# Reading a nanobody interface with a bacterial FAD-binding protein

The target is a bacterial FAD-binding FR-type domain-containing protein: MSPKKLIGKVIFKENLVGKNYLVRISFDETLDFLPGQYTSLKVSEEGMRRSYSVASLPGEKSIDLLVDVTPMGVGSKYILGLKVGDMVEVLGFLGKFTIDPSLQYEAKHILFLATGTGIAPFKPMIEDLLYRKHYPEEVRLIWGMRHEEELYWLKEMDNINRDFDNFKFETVISKPSDDWPGFRGHVGDVVDDLRQDWSTTLVYLCGAPEMITEMELKLREKGVPEAHVFYEKYY

The starting binder is a nanobody of 117 residues: QLQLVESGGGLVQAGGSMRLSCAASGSIADYITGWHRQAPGKQRELVAAIFLEDTVYDDSVKGRFTISRDNTKNTVYLQMNSLKVEDTAVYYCARINDLESTETNYWGQGTQVTVSS

Predicted structure:
């Protein structure tokens, strides 16, 4: 699928929690992309771009973008200024952070490791694996945040967990309140508790650069083949 | 104001290869960048564009041309292999505002590529 210019209309914008916004954009056509791909949104008249992972399934006439506006740069200000009915231009769809079907077929475990908005590409990847492809082996999402009040989409993940016995979802909080009952620490601490055949595990990493660097080393030490570890880079 | 300077053009025989370079005076990392060409008597047309690691190619050059970008050098490259006489054109580097229109892009001065039979 070749990327192309798409003109869409904002049909929904919601503040999920804190500085995290969900923006839904509709188009005149059904959108054909692979889960894990992103858009290049035009955020200035001069053609400045910002990349946002598509946080919704392909095959629809709309996409969801999950945007953290904390930086308050050009992209953040553009998103904050958007209103329902506004027209936006994207180049879509881009990226190779997608699940290779041949590796998927061989895998006994697919592990998604996210921090912050790094969950965005994983939501449609997991939905596609489970609801559309009926992937039969284990799918696990481990999602790290600094503070528990920053979590979102918990009902959505609970719904998937309810629908699929082979889906596991864990959150881990690095700076939790004293009362936090769940996992404390970082994504790697939860991974250390897993007991599985690492040689048949696919791993997808998205989020803080420190998490990605740490987990690459840890997964190598556990025996995950280098060809089975994938992560998303942004420039 | 942004300046784009192309280099690497010239005369090449059919079947040959050539690499074009485009040096930008400022950061291009946040923009779509690429190459257009204009043959005599024709309109300027998109050849290839790049954003991050993703590329778009005109069908006539797919498999023969490769676009790349080095953001640390603010430089865009076009590797042209298996050149044909019909590839003869002035090649323009662009910071692209619109993939389908040329009026709002920033352009280099262009470099001539001539493919002889």
């Amino acid at each position: 699928m070749s990327p192309k210019k798409l003109i869409g209309k904002v049909i929904f914008k919601e503040n999920l929690v804190g500085k995290n916004y969900l923006v839904r954009i509709s188009f005149d056509e059904t959108l054909d992309f692979l889960p894990g791909q992103y858009t290049s949104l035009k955020v200035s008249e001069e053609g400045m771009r910002r990349s946002y992972s598509v946080a919704s399934l392909p095959g629809e006439k709309s996409i969801d973008l999950l945007v953290d506006v904390t930086p308050m740069g050009v992209g953040s200000k553009y998103i904050l200024g958007l209103k329902v009915g506004d027209m936006v231009e994207v180049l879509g769809f881009l990226g190779k952070f997608t699940i290779d079907p041949s590796l998927q077929y061989e895998a006994k475990h697919i592990l998604f490791l996210a921090t912050g908005t790094g969950i965005a590409p994983f939501k449609p990847m997991i939905e596609d694996l489970l609801y559309r492809k009926h992937y039969p082996e284990e799918v696990r999402l481990i999602w790290g945040m600094r503070h528990e009040e920053e979590l979102y989409w918990l009902k959505e993940m609970d719904n998937i967990n309810r629908d699929f016995d082979n889906f596991k979802f864990e959150t881990v909080i690095s700076k939790p309140s004293d009362d936090w009952p769940g996992f404390r620490g970082h994504v790697g601490d939860v991974v250390d508790d897993l007991r599985q055949d690492w040689s048949t595990t696919l791993v997808y990493l998205c989020g803080a650069p420190e998490m990605i660097t740490e987990m690459e080393l840890k997964l190598r030490e556990k025996g995950v083949p280098e060809a089975h570890v994938f992560y998303e880079k942004y420039y | 104001q942004l300046q784009l300077v192309e280099s690497g053009g010239g005369l090449v025989q059919a079947g040959g290869s050539m690499r074009l370079s485009c040096a930008a005076s400022g950061s291009i990392a946040d923009y779509i960048t690429g190459w257009h060409r204009q043959a005599p008597g024709k309109q300027r047309e998109l050849v290839a564009a790049i954003f991050l690691e993703d590329t778009v190619y005109d069908d006539s050059v797919k498999g023969r041309f490769t676009i790349s970008r080095d953001n640390t050098k603010n430089t865009v490259y076009l590797q042209m292999n298996s050149l044909k006489v019909e590839d003869t054109a002035v090649y323009y580097c662009a910071r692209i505002n619109d993939l389908e229109s040329t009026e709002t892009n920033y352009w280099g001065q262009g470099t001539q590529v001539t493919v002889s039979s």

The site spans target strands carrying K5, Y38, K42, R49, R50 and L91, and loops carrying P3, E45 to M48, and L94. It thus mixes basic side chains, hydrophobic surface and an acidic loop. Numbering runs sequentially along each chain and follows no antibody scheme.

Every structure and every effect on binding here is computed, not measured. Each variant makes one change to the reference, the best design so far.

## F51V

In the binder's CDR2, F51 rests against target S40 and R49. Does F51V affect binding? It seems to: predicted binding improves, and this variant becomes the reference.

V51 lies against target L91 and L94, and its binder neighbour L52 moves from target Y38 to S51. The two leucines probably suit a compact aliphatic group, though the surrounding adjustments may contribute.

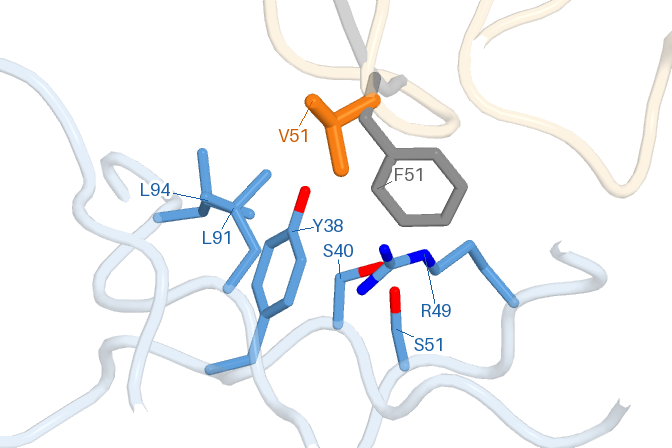
F51V, with the old side chain in gray, the new in orange, and target residues including S40, R49, L91 and L94 in blue. Dashes in these pictures mark polar contacts in a single prediction; a bond that most other predictions lack is treated as absent in the text.

## N97Y

N97, in the binder's CDR3, hydrogen-bonds to target K42 and the backbone of E45. Can N97Y be regarded as beneficial? No, it is predicted to be highly detrimental.

The binder cannot be placed reliably, so there are no new contacts to interpret. The ring may simply be too bulky here.

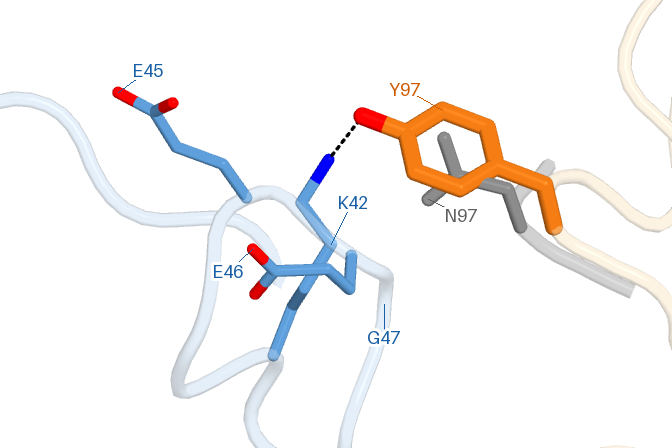
N97Y beside target K42, E45, E46 and G47.

## D54F

D54 in CDR2 hydrogen-bonds to target Y38 and touches both that residue and L94. Is the effect of D54F on affinity positive, negative or null? Strongly negative, in the prediction.

The binder adopts a different pose, with F54 against target S2 and P3. Phenylalanine cannot make the bond to Y38, which may help set the binder's orientation.

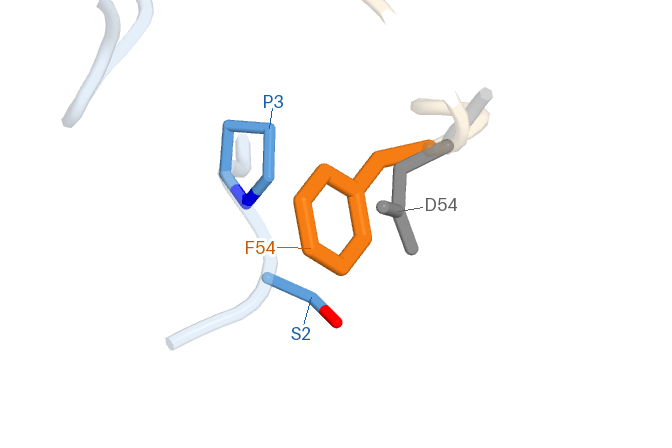
D54F near target S2 and P3, with the old binder laid onto the new pose.

## N97L

Return to binder N97 and its bonds to target K42 and E45. Could N97L cost the binder some grip? No, the modelled grip stays about as before, and the reference keeps asparagine.

L97 only grazes target E45, E46, G47, R49 and E89. The hydrogen bonds therefore seem dispensable, which points to bulk as the trouble with tyrosine.

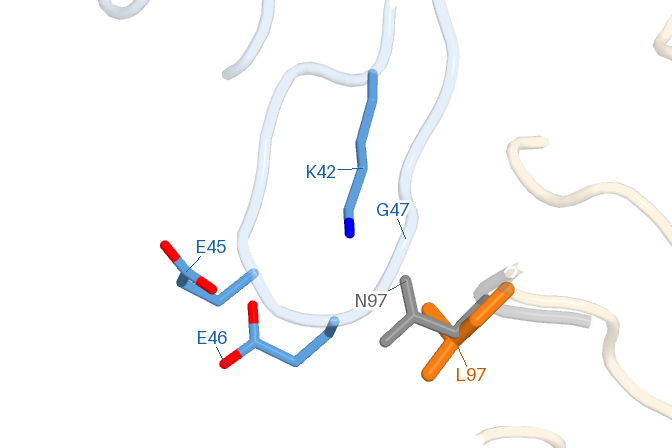
N97L beside target K42, E45, E46 and G47.

## L99F

L99 in CDR3 leans on target L91. Does L99F give better affinity than the reference has? No, predicted affinity is about equal, so leucine stays.

F99 keeps L91 and also reaches target S2 and P3. Either hydrophobic side chain appears adequate, and touching more surface need not bring a gain.

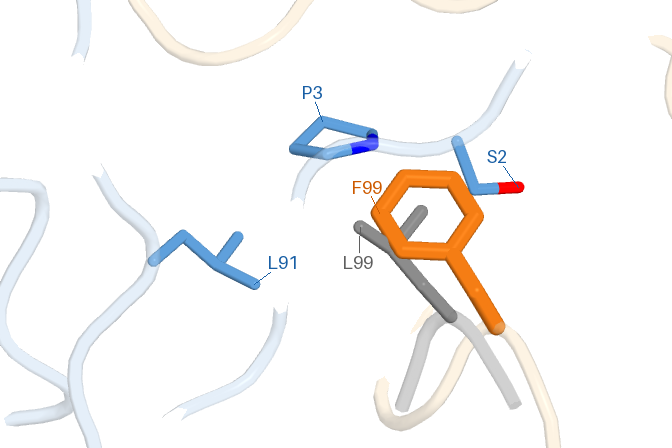
L99F with target S2, P3 and L91.

## L52A

L52 in CDR2 sits against target S51. Does trimming it with L52A make a difference? Apparently so: computed binding improves, and the change joins F51V in the reference.

A52 touches target Y38 instead. A methyl group may fit beside that ring more comfortably than a branched leucine can.

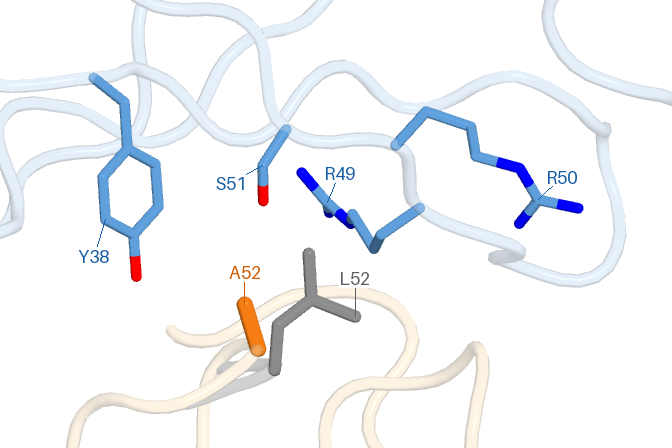
L52A with target Y38, R49, R50 and S51.

## I32D

I32 in CDR1 lies along target R49. Is I32D good for engagement of the target? No, the prediction is much worse.

Yet D32 keeps that contact and adds a salt bridge to R49. Elsewhere, hydrogen bonds appear, while binder D98 comes close to the like-charged target E89. That repulsion, or the cost of stripping water from the new carboxylate, may outweigh the gains.

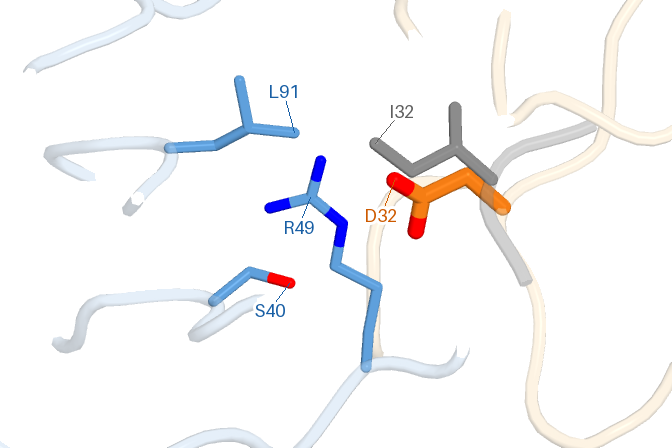
I32D with target S40, R49 and L91.

## D98E

D98 in CDR3 rests on target K5 and forms a salt bridge with it. Does D98E move affinity up, down or nowhere? Predicted affinity goes sharply down.

The pose changes: E98 touches target Y38, makes a backbone hydrogen bond with S51 and sits near the acidic E232. Since the charge is unchanged, the pairing with K5 probably depends on aspartate's shorter reach.

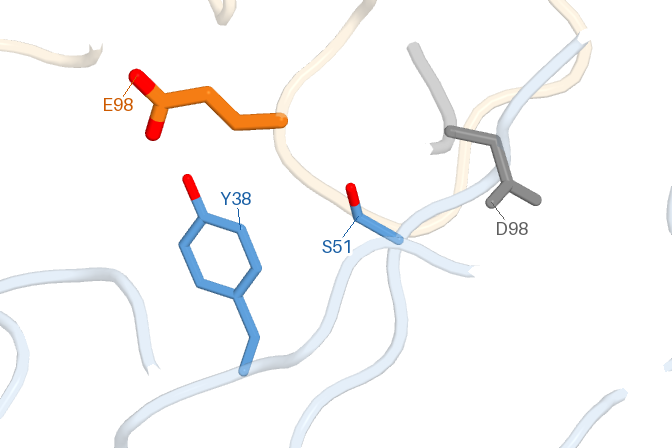
D98E near target Y38 and S51, with the old binder laid onto the new pose.

## Y31G

Y31 in CDR1 covers the target loop at E46, G47 and M48. Could Y31G loosen the binder's hold? Yes, the modelled hold loosens greatly.

G31 makes no lasting contact, and the binder docks differently. The lost side chain likely helps seat CDR1 on this loop.

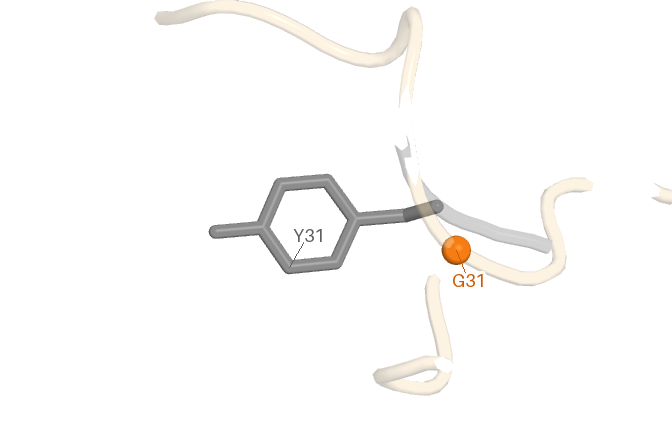
Y31G, with the old binder laid onto the new pose and no target residue close enough to draw.

## Y31F

Y31F removes only the hydroxyl from the same binder side chain over target E46, G47 and M48. Does it beat the reference? No, expected affinity is about the same, and tyrosine is retained.

F31 covers the same residues, suggesting that the ring does the work and the hydroxyl adds little.

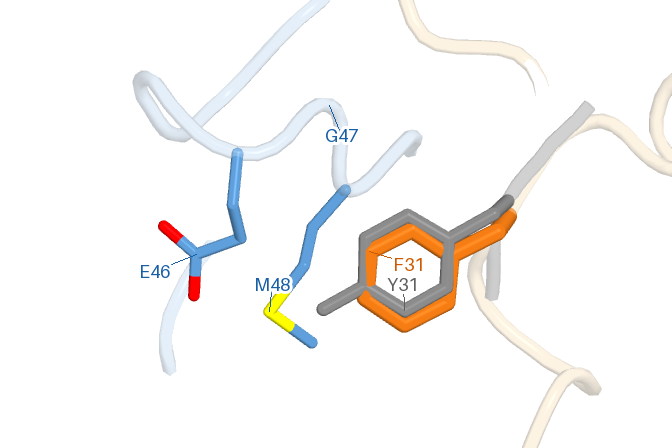
Y31F against target E46, G47 and M48.

## Y57F

Y57 in CDR2 has no consistent contact with the target. Does Y57F alter binding? It does not appear to in the prediction, and the reference stands.

F57 finds no steady partner either, as one would expect of a position that contributes little to the interface.

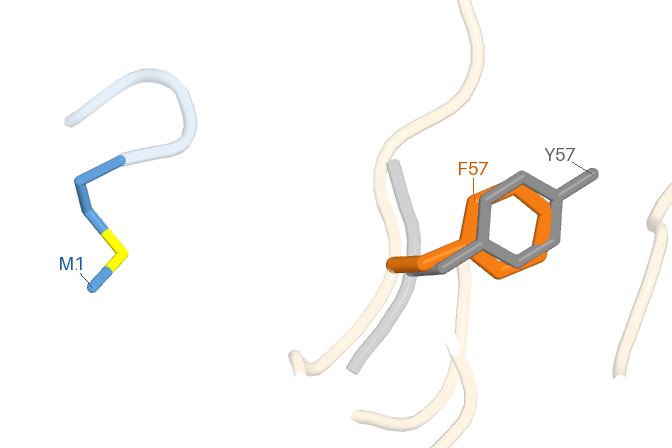
Y57F with target M1.

## D30Y

D30 in CDR1 touches target M48, shares a backbone-to-backbone hydrogen bond with R49 and forms a salt bridge with R50. Can D30Y count as a benefit? No, it is computed to do substantial harm.

Y30 keeps the backbone bond and lies against M48 and R50, but the salt bridge is gone. The ring's contact seems a poor substitute for a negative charge facing R50.

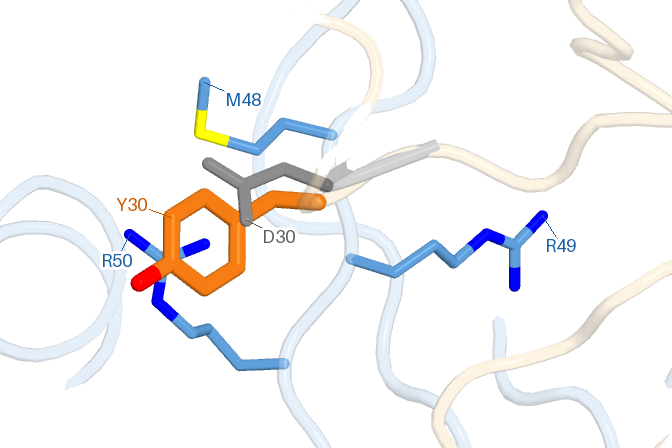
D30Y with target M48, R49 and R50.

## V56H

V56 in CDR2 meets target P3. Is the effect of V56H positive, negative or null? Essentially null, as modelled, so valine remains.

H56 still meets P3, while a few contacts elsewhere come and go. This position seems able to accept quite different side chains.

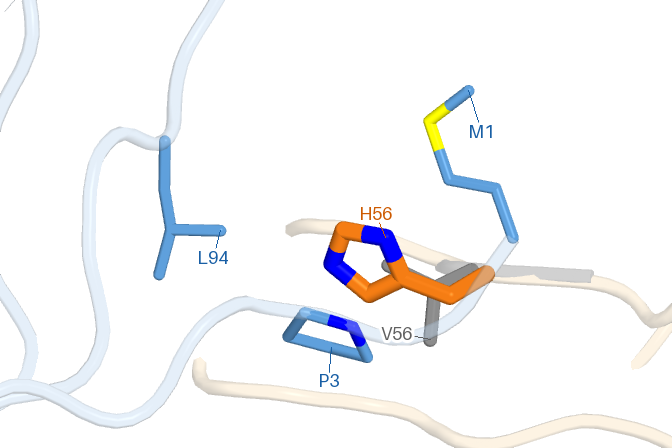
V56H with target M1, P3 and L94.

## Y31V

Consider binder Y31 again, spread over target E46, G47 and M48. Might Y31V sacrifice some grip? Yes, the predicted grip is far weaker.

V31 reaches only M48. Taken with glycine and phenylalanine, this suggests that hydrophobicity alone is insufficient and that spanning the loop takes a broad, flat ring.

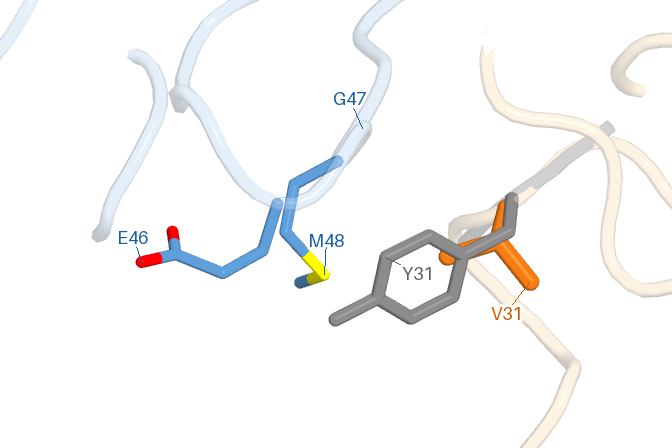
Y31V beside target E46, G47 and M48.

## R95M

R95 in CDR3 only brushes target E46. Does R95M offer better affinity than the reference? No, computed affinity is poorer.

M95 brushes E46 too, but binder N97 loses its bond to target K42, and binder E100 loses contact with target K5. Arginine may support the shape of CDR3 or offer a favorable charge near the acidic loop. Its direct contact alone does not explain the result.

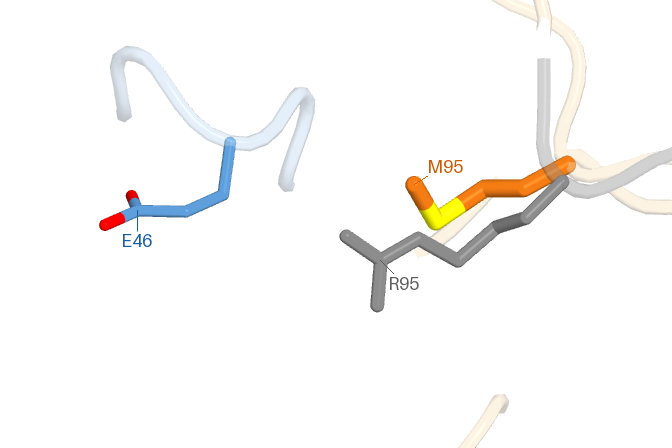
R95M near target E46.

## E100F

E100 in CDR3 lies against target K5. Does E100F matter for binding? It seems to: predicted binding improves, and the change enters the reference alongside F51V and L52A.

F100 contacts target K4, K5 and L91, and binder D54 gains a hydrogen bond to the backbone of target G95. Lysines have long hydrocarbon stems, which together with the leucine probably make a good bed for a ring.

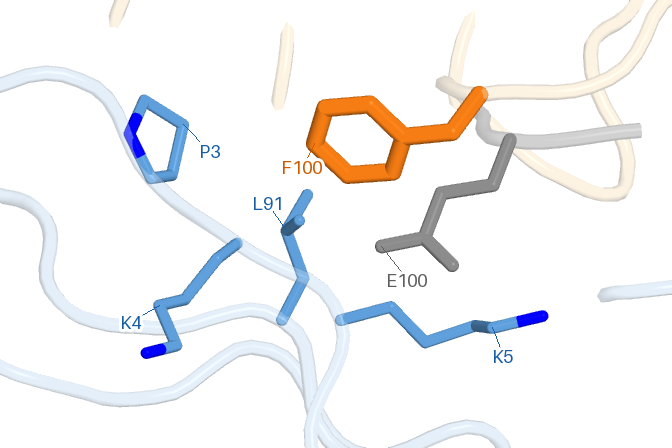
E100F with target P3, K4, K5 and L91.

## N97D

In this reference, binder N97 hydrogen-bonds to target K42 and makes a backbone hydrogen bond with R49. Can N97D be called beneficial? No, it is predicted to be very damaging.

The pose shifts, D97 has no stable contact, and binder D54 loses target L94 and G95. Since leucine is tolerated earlier, the likelier cause is the new charge, which target E45, E46 and E89 may repel.

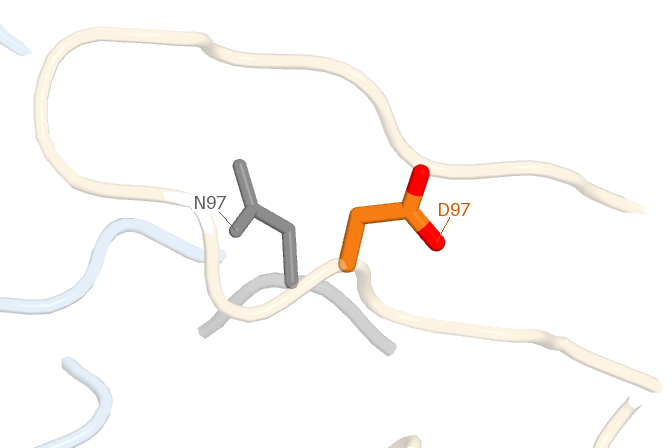
N97D, with the old binder laid onto the new pose and no target residue close enough to draw.

## The resulting design and what the target asks for

The best design overall is F51V/L52A/E100F, predicted to bind far better than the start: QLQLVESGGGLVQAGGSMRLSCAASGSIADYITGWHRQAPGKQRELVAAIVAEDTVYDDSVKGRFTISRDNTKNTVYLQMNSLKVEDTAVYYCARINDLFSTETNYWGQGTQVTVSS

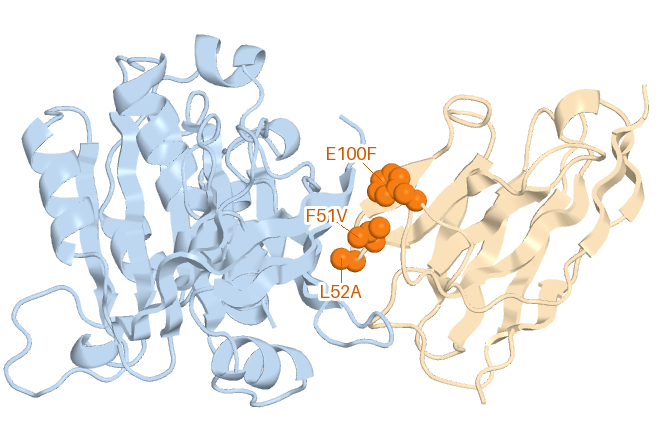
The whole final complex, with the target in pale blue, the binder in pale orange and the side chains that differ from the start as orange spheres.

In CDR1, the predictions favor aspartate at 30 facing target R50, an aromatic ring at 31 across target E46 to M48, and nonpolar isoleucine at 32 along target R49. In CDR2, they favor compact hydrophobic residues, with valine at 51 on target L91 and L94 and alanine at 52 on target Y38, plus aspartate at 54 to hydrogen-bond with that tyrosine.

In CDR3, they favor arginine at 95, a neutral residue of moderate size at 97, aspartate at 98 for target K5, a hydrophobic residue at 99, and phenylalanine at 100 over target K4, K5 and L91. Binder positions 56 and 57 tolerate the changes tried.

The predictions argue against large rings at binder positions 30, 51, 54 and 97, negative charge at 32 or 97, a longer acid at 98, and loss of the ring at 31. Although the site has many basic residues, it appears to reward an acid only where both its position and its reach fit.